Designing a nanobody against the Arabidopsis helicase SUV3

How does a protein grip a surface crowded with lysine and arginine? These long, flexible, positively charged side chains are comfortable in water, and a binder that covers them has to make up for the water it displaces. That is the problem on this part of DExH16 (SUV3), a mitochondrial DExH-box ATP-dependent RNA helicase from Arabidopsis thaliana.

The target sequence is: LVEDILKVTGDDVEVHTYERLSPLVPLKVPVSSVSSIKTGDCLVTFSRKDIYAYKKTIERAGKHLCSVVYGSLPPETRTAQATRFNDETNDFDVLVASDAIGMGLNLNISRIIFSTLQKYDGSETRDLTVSEIKQIAGRAGRFQSKFPIGEVTCLHKEDLPLLHSSLKSPSPILERAGLFPTFDLLS

The starting binder, a nanobody of 122 residues, is: DVQLVESGGGLVQPGGSLRLSCAASGFTFSEYDVGWFRQAPGKEREFIGAISWSGYDTYYAVSEKGRFTISRDNSKNTLYLQMNSLRPEDTAVYYCAAGEYGDSLDYEYDYWGQGTLVTVSS

Structure prediction before any mutation:
Amino acid sequence: LVEDILKVTGDDVEVHTYERLSPLVPLKVPVSSVSSIKTGDCLVTFSRKDIYAYKKTIERAGKHLCSVVYGSLPPETRTAQATRFNDETNDFDVLVASDAIGMGLNLNISRIIFSTLQKYDGSETRDLTVSEIKQIAGRAGRFQSKFPIGEVTCLHKEDLPLLHSSLKSPSPILERAGLFPTFDLLS
Amino acid sequence: DVQLVESGGGLVQPGGSLRLSCAASGFTFSEYDVGWFRQAPGKEREFIGAISWSGYDTYYAVSEKGRFTISRDNSKNTLYLQMNSLRPEDTAVYYCAAGEYGDSLDYEYDYWGQGTLVTVSS
């Protein structure tokens, strides 16, 4: 909580607000079409088969090439994929990835796009938890990077209510996008 | 009938080079990811590298150490493997494979060739 950080007797309430180093903006509009995929997008899905299916679909549209990241990739391959995605000098400017994105990787993601808000957890298909959604969405945007402001949305309109309620905010336009309190994103 | 037919194998001296080809028929080659694997006697099948359907994305096993180059020619329905600086440890049967979503794992590939033997020996 911010109050613990003040270490104040209460006489000087200069709130040292811990701003999220990069703003996160939940968008109101889904990415319904491959034509809406843009440089810096990360499409999140929860199976390896779907990762490659989306990669092929996006690449066939002819506007982007995709790197892939998922947990069972060999470490050297994951690093190479991340390096290629971050490298502005090549055409691999979209990422298709599982919820294991960014463990030990710096990824310059502009917009997170959830292909679904459900995953198979080994016994049943279930909604992602609020924590899972926040953790994945928080990968968008990075302080002092090409994409300092992160966006998040879904492929499908019907998933937007769960996304927005999980992030505990409306989807403000970025001009003075509210920095999310860091402590809300640490749960 | 799907067919993948490897060619270009043979005997080569250590330090030599060899170019393998894989001719594909019976399916729309340009819609498939394709890769090379090898299997030495008594060993498990080993991934060498793969190239995406469009040719823009290539993957290589760390063990190849930059000696091998994968390419494809969709107009000729052919996958290639250029092997340089060959060593006796490269002796194996080399297989090409095709899959709609193929990467480094052999179960990702639906179609397999019969293989071509490469022997690296003085």

Residues are numbered sequentially along each chain, not by an antibody scheme, and CDR1, CDR2 and CDR3 are the nanobody's binding loops. All structures and binding changes here are computed, not measured. Each mutant is made from the running best, initially the starting design, which cannot be placed reliably on the target.

1. Is the mutant with G102P, S104T and Y107F in CDR3 predicted to be the better binder? No, it is predicted to be just as poor as the start. Proline restricts the backbone, threonine adds a branch and phenylalanine lacks tyrosine's hydroxyl, but no dependable binding arrangement emerges.

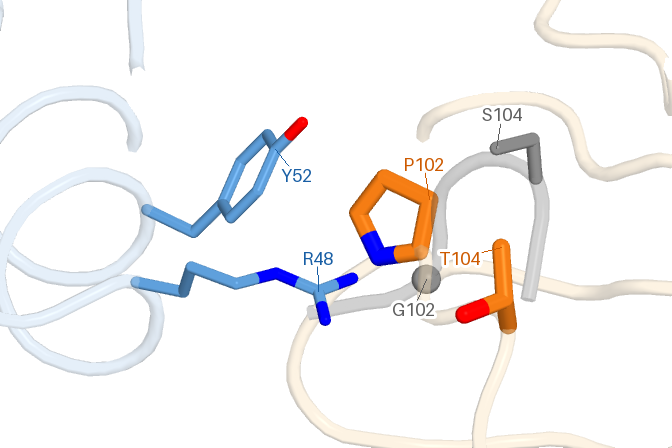
G102P and S104T are shown with target R48 and Y52; in the close-ups, old side chains are gray, new ones orange and target residues blue. Throughout, dashed lines are the polar contacts of just the one model drawn; a bond that most other predictions lack is treated as absent in the text.

2. Is the nanobody expected to bind better with D57F in CDR2 and Y107W in CDR3? No, it fares equally poorly. Trading a charge for a ring and enlarging another ring adds hydrophobic surface, yet the binder's position stays uncertain.

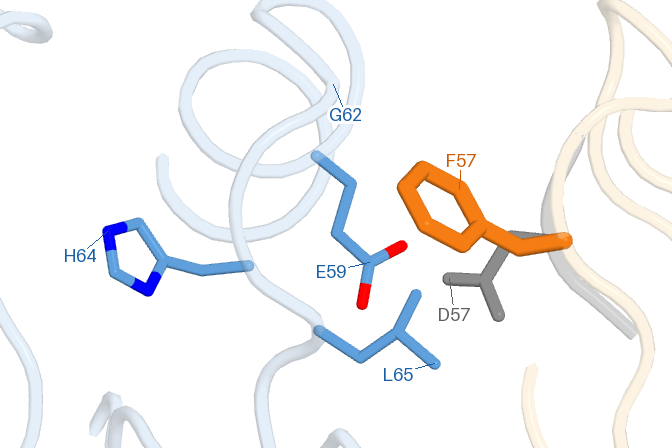
D57F is shown with target E59, G62, H64 and L65, the old binder laid onto the new pose.

3. Following W53Q in CDR2 and Y101M in CDR3, how does predicted binding compare with the running best? It is comparably poor. Two aromatic side chains give way to flexible ones, and with neither design reliably placed, there are no contacts to compare.

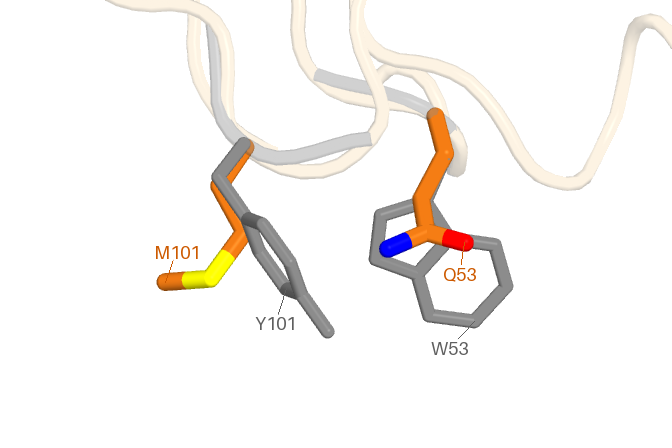
W53Q and Y101M are shown with the old binder laid onto the new pose and no target residue near enough to draw.

4. Is the G102S, S104W and Y107F mutant predicted to be the better binder? No, the prediction is as poor as before. CDR3 gains a small polar side chain at 102 and a broad ring at 104 without finding a definite place on the target. The starting design stays.

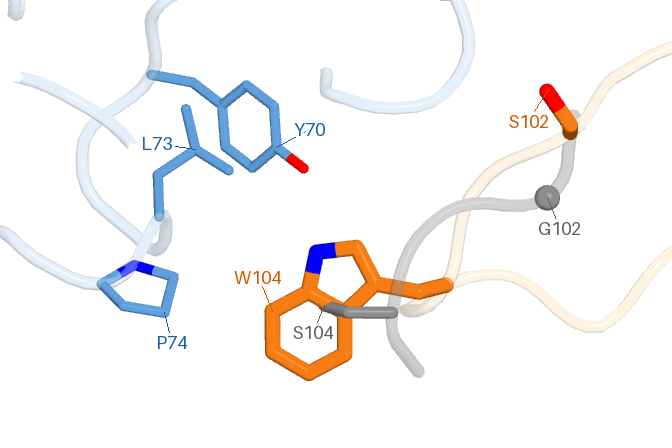
S104W and G102S are shown with target Y70, L73 and P74.

5. Is the nanobody expected to bind better with G102S, S104Y and Y107F? No, about as poorly. With tyrosine at 104, CDR3 still makes no trustworthy contacts. Despite the tie, this mutant becomes the running best, so all three mutations carry forward.

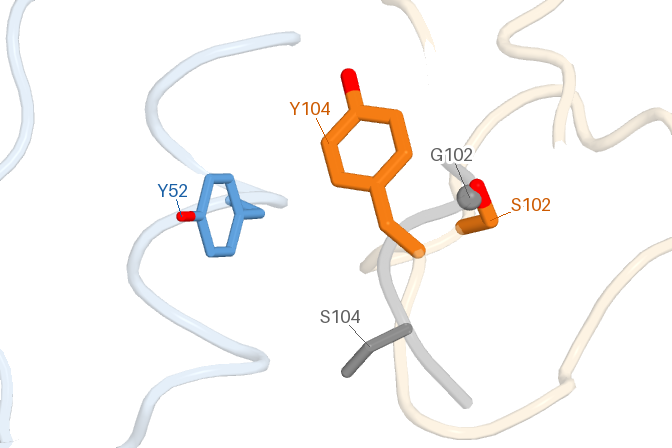
S104Y and G102S are shown with target Y52, the old binder laid onto the new pose.

6. Following D33A, S52D and Y104T, how does modelled binding compare with the running best? It is equally poor. CDR1 loses a carboxylate, CDR2 gains one and CDR3 gives up a ring. The placement remains unresolved, and the mutations are dropped.

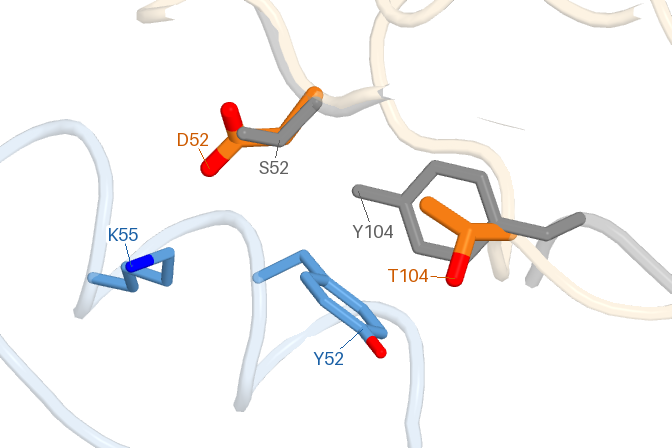
Y104T and S52D are shown with target Y52 and K55, the old binder laid onto the new pose.

7. Is the A50E, Y104W and D106G mutant predicted to be the better binder? No, it is predicted to be similarly poor. An added acid in CDR2, with a larger ring and a flexible glycine in CDR3, yields no credible interface. The running best is unchanged.

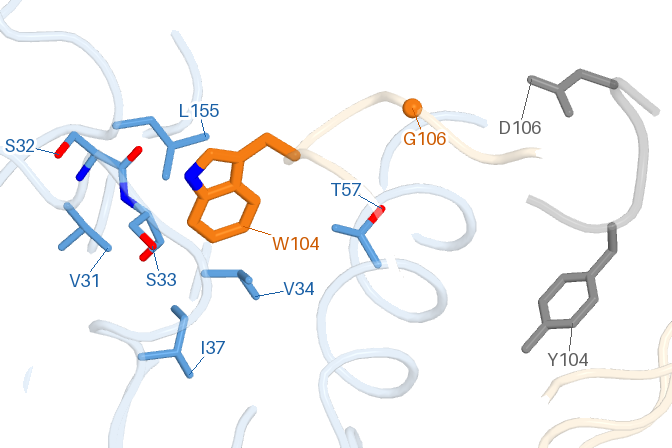
Y104W and D106G are shown with target V31, S32, S33, V34, I37, T57 and L155, the old binder laid onto the new pose.

8. Is the nanobody expected to bind better with S54Y and Y109S? No, it does just as poorly. Adding a tyrosine to CDR2 while removing one from CDR3 leaves the binding geometry in doubt, and neither mutation is kept.

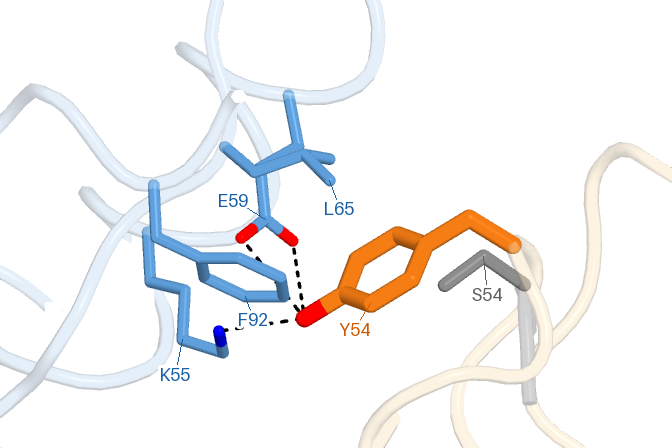
S54Y is shown with target K55, E59, L65 and F92.

9. Following Y59I in CDR2 and D103Y and L105W in CDR3, how does predicted binding compare with the running best? It is far better, and this mutant takes over. A definite interface now appears. Binder Y103 lies against target R48 and K49, binder W105 rests on target L73, P74 and T77, and binder I59 only grazes target Q81. The rings plausibly suit the hydrocarbon stems of the basic residues and the nonpolar leucine and proline patch, though no single mutation can take the credit.

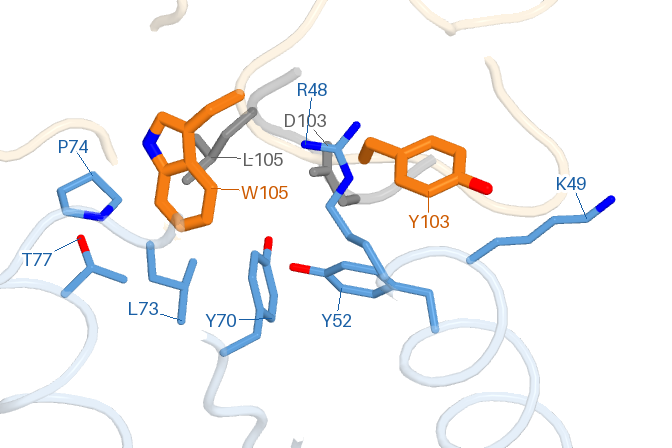
D103Y and L105W are shown with target R48, K49, Y52, Y70, L73, P74 and T77, the old binder laid onto the new pose.

10. Is the I59W, Y103D, W105L and Y109S mutant predicted to be the better binder? Yes, it is predicted better and becomes the running best. The restored D103 forms a salt bridge with target R48 and touches target Y52, while the restored L105 nestles among target R48, Y70, S72, L73 and P74. Binder W59 and S109 make no lasting contact. Binder Y104 gains a backbone hydrogen bond to target Y52, packing against target Q81 and a hydrogen bond to target R84. Binder D57 escapes the like charge of target E59, and binder Y101 leaves target A53. The new polar contacts may explain the gain, and the rings at 103 and 105 are evidently dispensable in this combination.

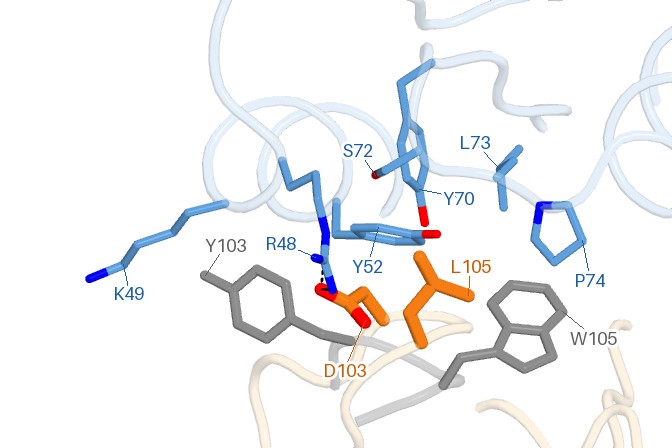
W105L and Y103D are shown with target R48, K49, Y52, Y70, S72, L73 and P74.

11. Is the nanobody expected to bind better with E100Q, D103Q and L105E in CDR3? No, probably worse, and the mutations are dropped. Binder 100 keeps its backbone hydrogen bond to target K56. Binder Q103 hydrogen-bonds to target R48, whose salt bridge passes to binder E105. That glutamate also hydrogen-bonds to target Y70 but gives up leucine's packing on target S72, L73 and P74, and binder W53 comes off target K56. The lost packing and the cost of taking a charge out of water may outweigh new contacts from binder E31 and Y101.

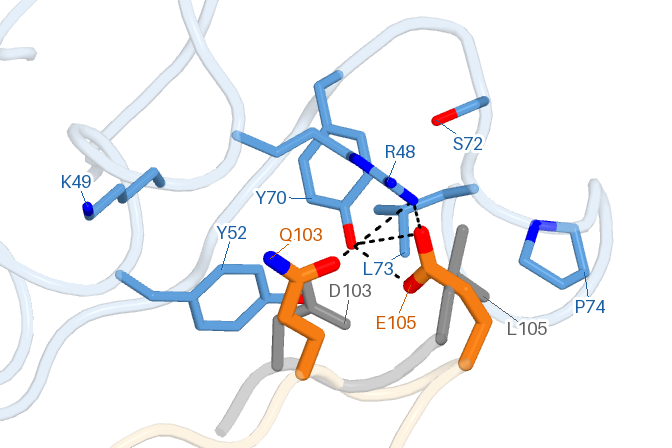
L105E and D103Q are shown with target R48, K49, Y52, Y70, S72, L73 and P74.

12. Following S30D, Y56H, Y104F and E108Q, how does modelled binding compare with the running best? It is better, and all four carry forward. In CDR2, H56 leans on target L65 as the tyrosine did. Binder F104 retains its contacts with target Y52 and V68, but loses those with target L73 and Q81 and, lacking a hydroxyl, the hydrogen bond to target R84. D30 in CDR1 and Q108 in CDR3 have no regular partner, and binder D57 again approaches target E59. These contacts do not explain the improvement.

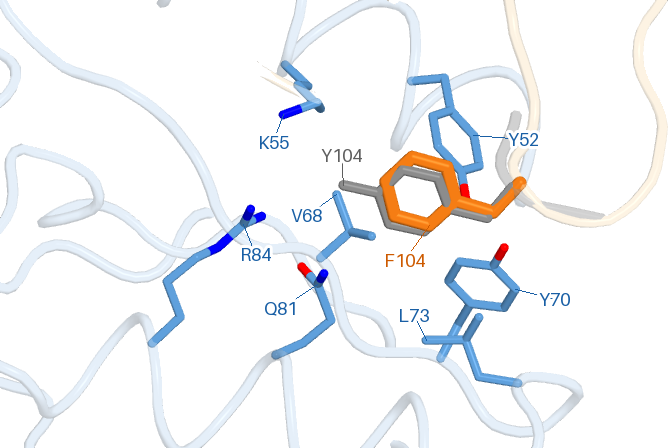
Y104F is shown with target Y52, K55, V68, Y70, L73, Q81 and R84.

13. Is the D30S and S102P mutant predicted to be the better binder? No, it is predicted comparable and is not kept. Binder 30 still has no steady partner. Proline at 102 presses against target Y52, which serine only brushed, but the binder shifts and its D103 and F104 lose hold of that tyrosine. One way of engaging the ring seems to replace another.

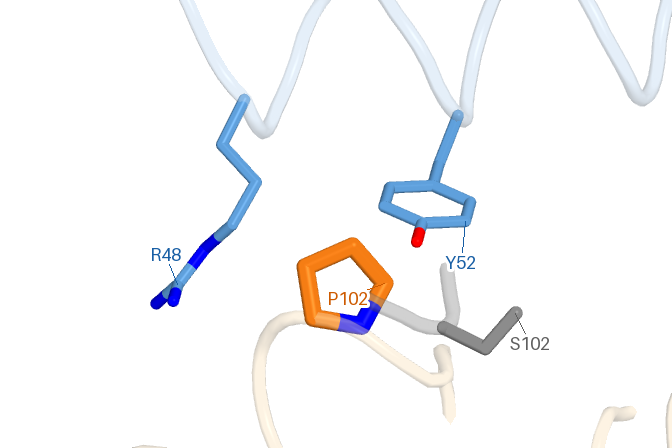
S102P is shown with target R48 and Y52, the old binder laid onto the new pose.

14. Is the nanobody expected to bind better with S54H alone? No, far worse, so serine stays. This CDR2 serine has no persistent target contact, yet with histidine the binder can no longer be placed reliably. The larger ring may be hard to accommodate in this particular design, but the contacts do not reveal a cause.

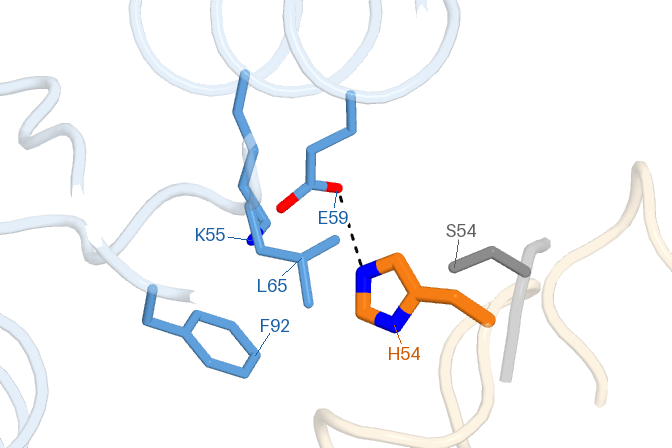
S54H is shown with target K55, E59, L65 and F92.

15. Following G55R, F104Y and Q108E, how does predicted binding compare with the running best? It is about the same, and the mutant is set aside. Binder R55, in CDR2, and E108 find no stable partners. Binder Y104 recovers the hydrogen bond to target R84 and the packing against target Q81. Such a bond may bring little net benefit, since both partners could otherwise bond to water.

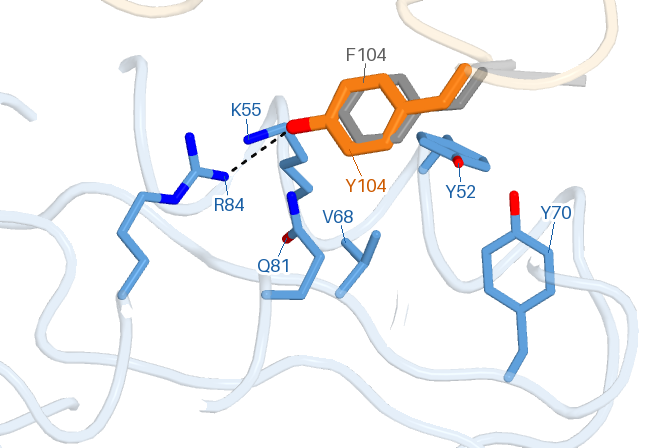
F104Y is shown with target Y52, K55, V68, Y70, Q81 and R84.

16. Is the D103Q mutant predicted to be the better binder? Yes, it is predicted better and becomes the running best. Glutamine gives up aspartate's salt bridge to target R48 and its contact with target Y52, making no lasting contact itself. Instead, binder D106 pairs with target R48, and binder Y101 and S102 settle against target Y52. Binder F104 leaves that tyrosine, and binder E100 loses its backbone hydrogen bond to target K56. The gain belongs to this one mutation but appears indirect: removing the charge may let CDR3 adopt a more favorable arrangement. Mutant 11 also carries Q103, but alongside Q100 and E105, and there E105 takes the arginine.

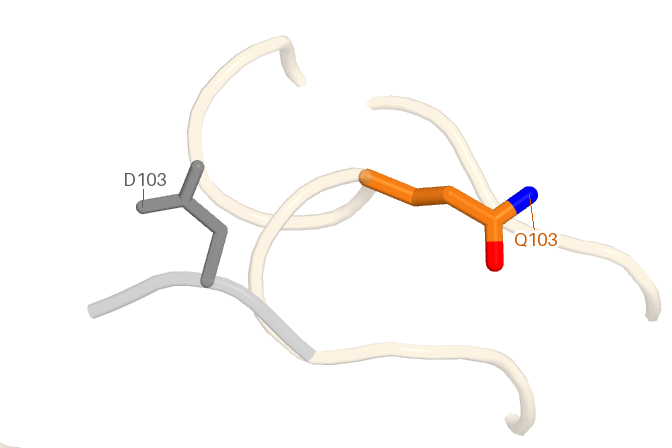
D103Q is shown with the old binder laid onto the new pose and no target residue near enough to draw.

17. Is the nanobody expected to bind better with H56R? No, about the same, so histidine stays. Arginine preserves the CDR2 contact with target L65 and adds a salt bridge to target D91. The attraction may be offset by the cost of immobilizing a long, well-hydrated side chain.

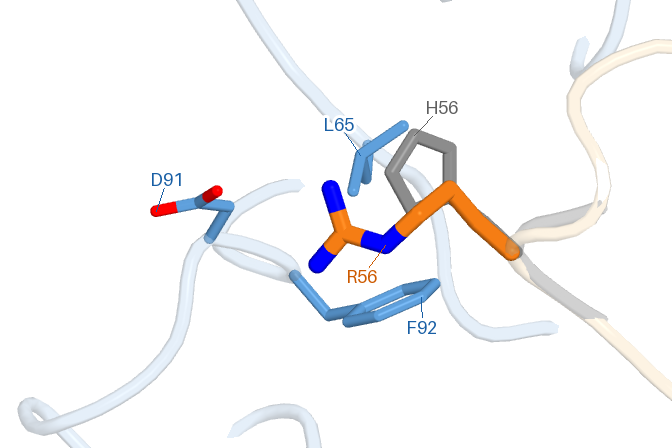
H56R is shown with target L65, D91 and F92.

18. Following S54H and H56R together, how does modelled binding compare with the running best? It is comparable, and neither is kept. Binder H54 touches and hydrogen-bonds to target E59, while binder R56 reaches target L65, F92 and D91. Binder W59 and L105 meet target Y52 as binder S102 moves to target K49, but the bridge from binder D106 to target R48 breaks. Gains and losses seem to cancel. Histidine at 54, so damaging in mutant 14, is tolerated alongside R56 and Q103, so its effect appears to depend on the surrounding sequence.

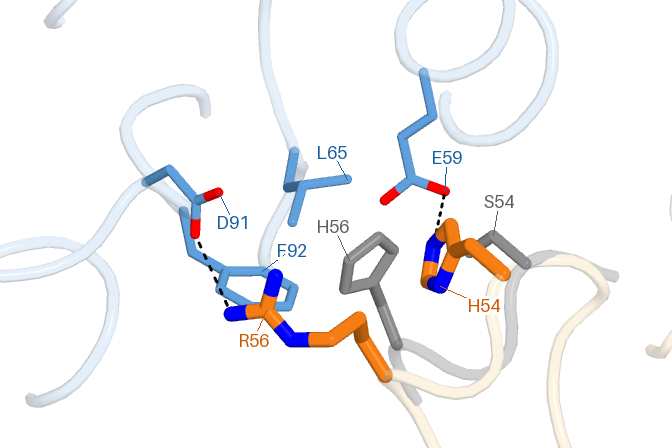
H56R and S54H are shown with target E59, L65, D91 and F92.

19. Is the H56R, Q103D and Q108E mutant predicted to be the better binder? No, it is predicted worse and is dropped. The binder shifts, and its D103 reclaims target R48 from binder D106. The earlier contacts of binder E100 and F104 return, while binder S102 leaves target Y52. Binder R56 still rests on target L65, and binder E108 has no steady partner. Since this largely undoes the rearrangement in mutant 16, and H56R alone changes little, Q103D is the likeliest cause, though Q108E may contribute.

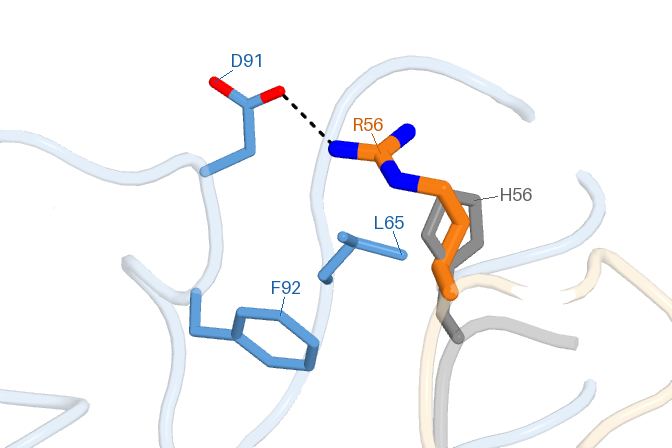
H56R is shown with target L65, D91 and F92.

The overall best is mutant 16, which has a confidently modelled interface and is predicted to bind far better than the start. It carries S30D, Y56H, Y59W, G102S, D103Q, S104F, Y107F, E108Q and Y109S.

Its sequence is: DVQLVESGGGLVQPGGSLRLSCAASGFTFDEYDVGWFRQAPGKEREFIGAISWSGHDTWYAVSEKGRFTISRDNSKNTLYLQMNSLRPEDTAVYYCAAGEYSQFLDFQSDYWGQGTLVTVSS

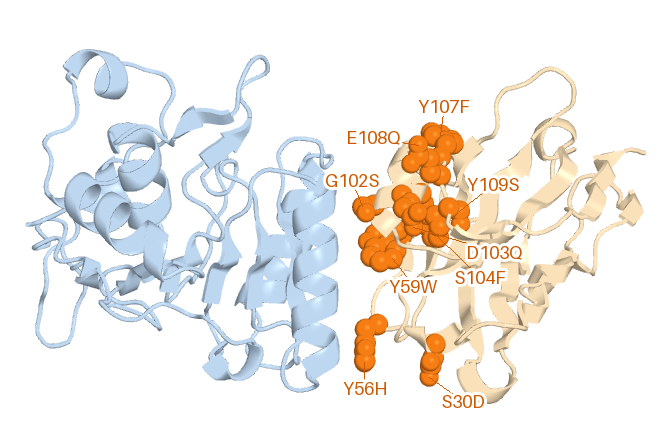
The whole final complex is shown with the target pale blue, the binder pale orange and the side chains that differ from the start as orange spheres.

What does this target want from a binder? On its largely helical, basic face, the predictions favor well-placed acids surrounded by packing groups. Binder D106 pairs with target R48, and binder D57 with target K55 and R84, despite the nearby target E59. Binder W53 spreads its ring across target K56, E59 and R60, while binder E31 makes a backbone hydrogen bond to target K56. The binder's aromatic Y101 and small S102 cover target Y52, and its nonpolar L105 lies along target R48. At binder 56, histidine and arginine serve about equally against target L65. Most of these roles are inferred from the modelled contacts and are not isolated by single mutations.

The clearest preference is for neutral glutamine over aspartate at binder 103, which appears to leave target R48 to binder D106. The predictions argue against histidine at binder 54 in the setting of H56 and D103 and, more tentatively, against glutamate in place of binder L105. They also give little reason to chase an extra salt bridge to target D91 or a hydrogen bond from binder 104 to target R84, since mutants that add these contacts to the running best can come out no better.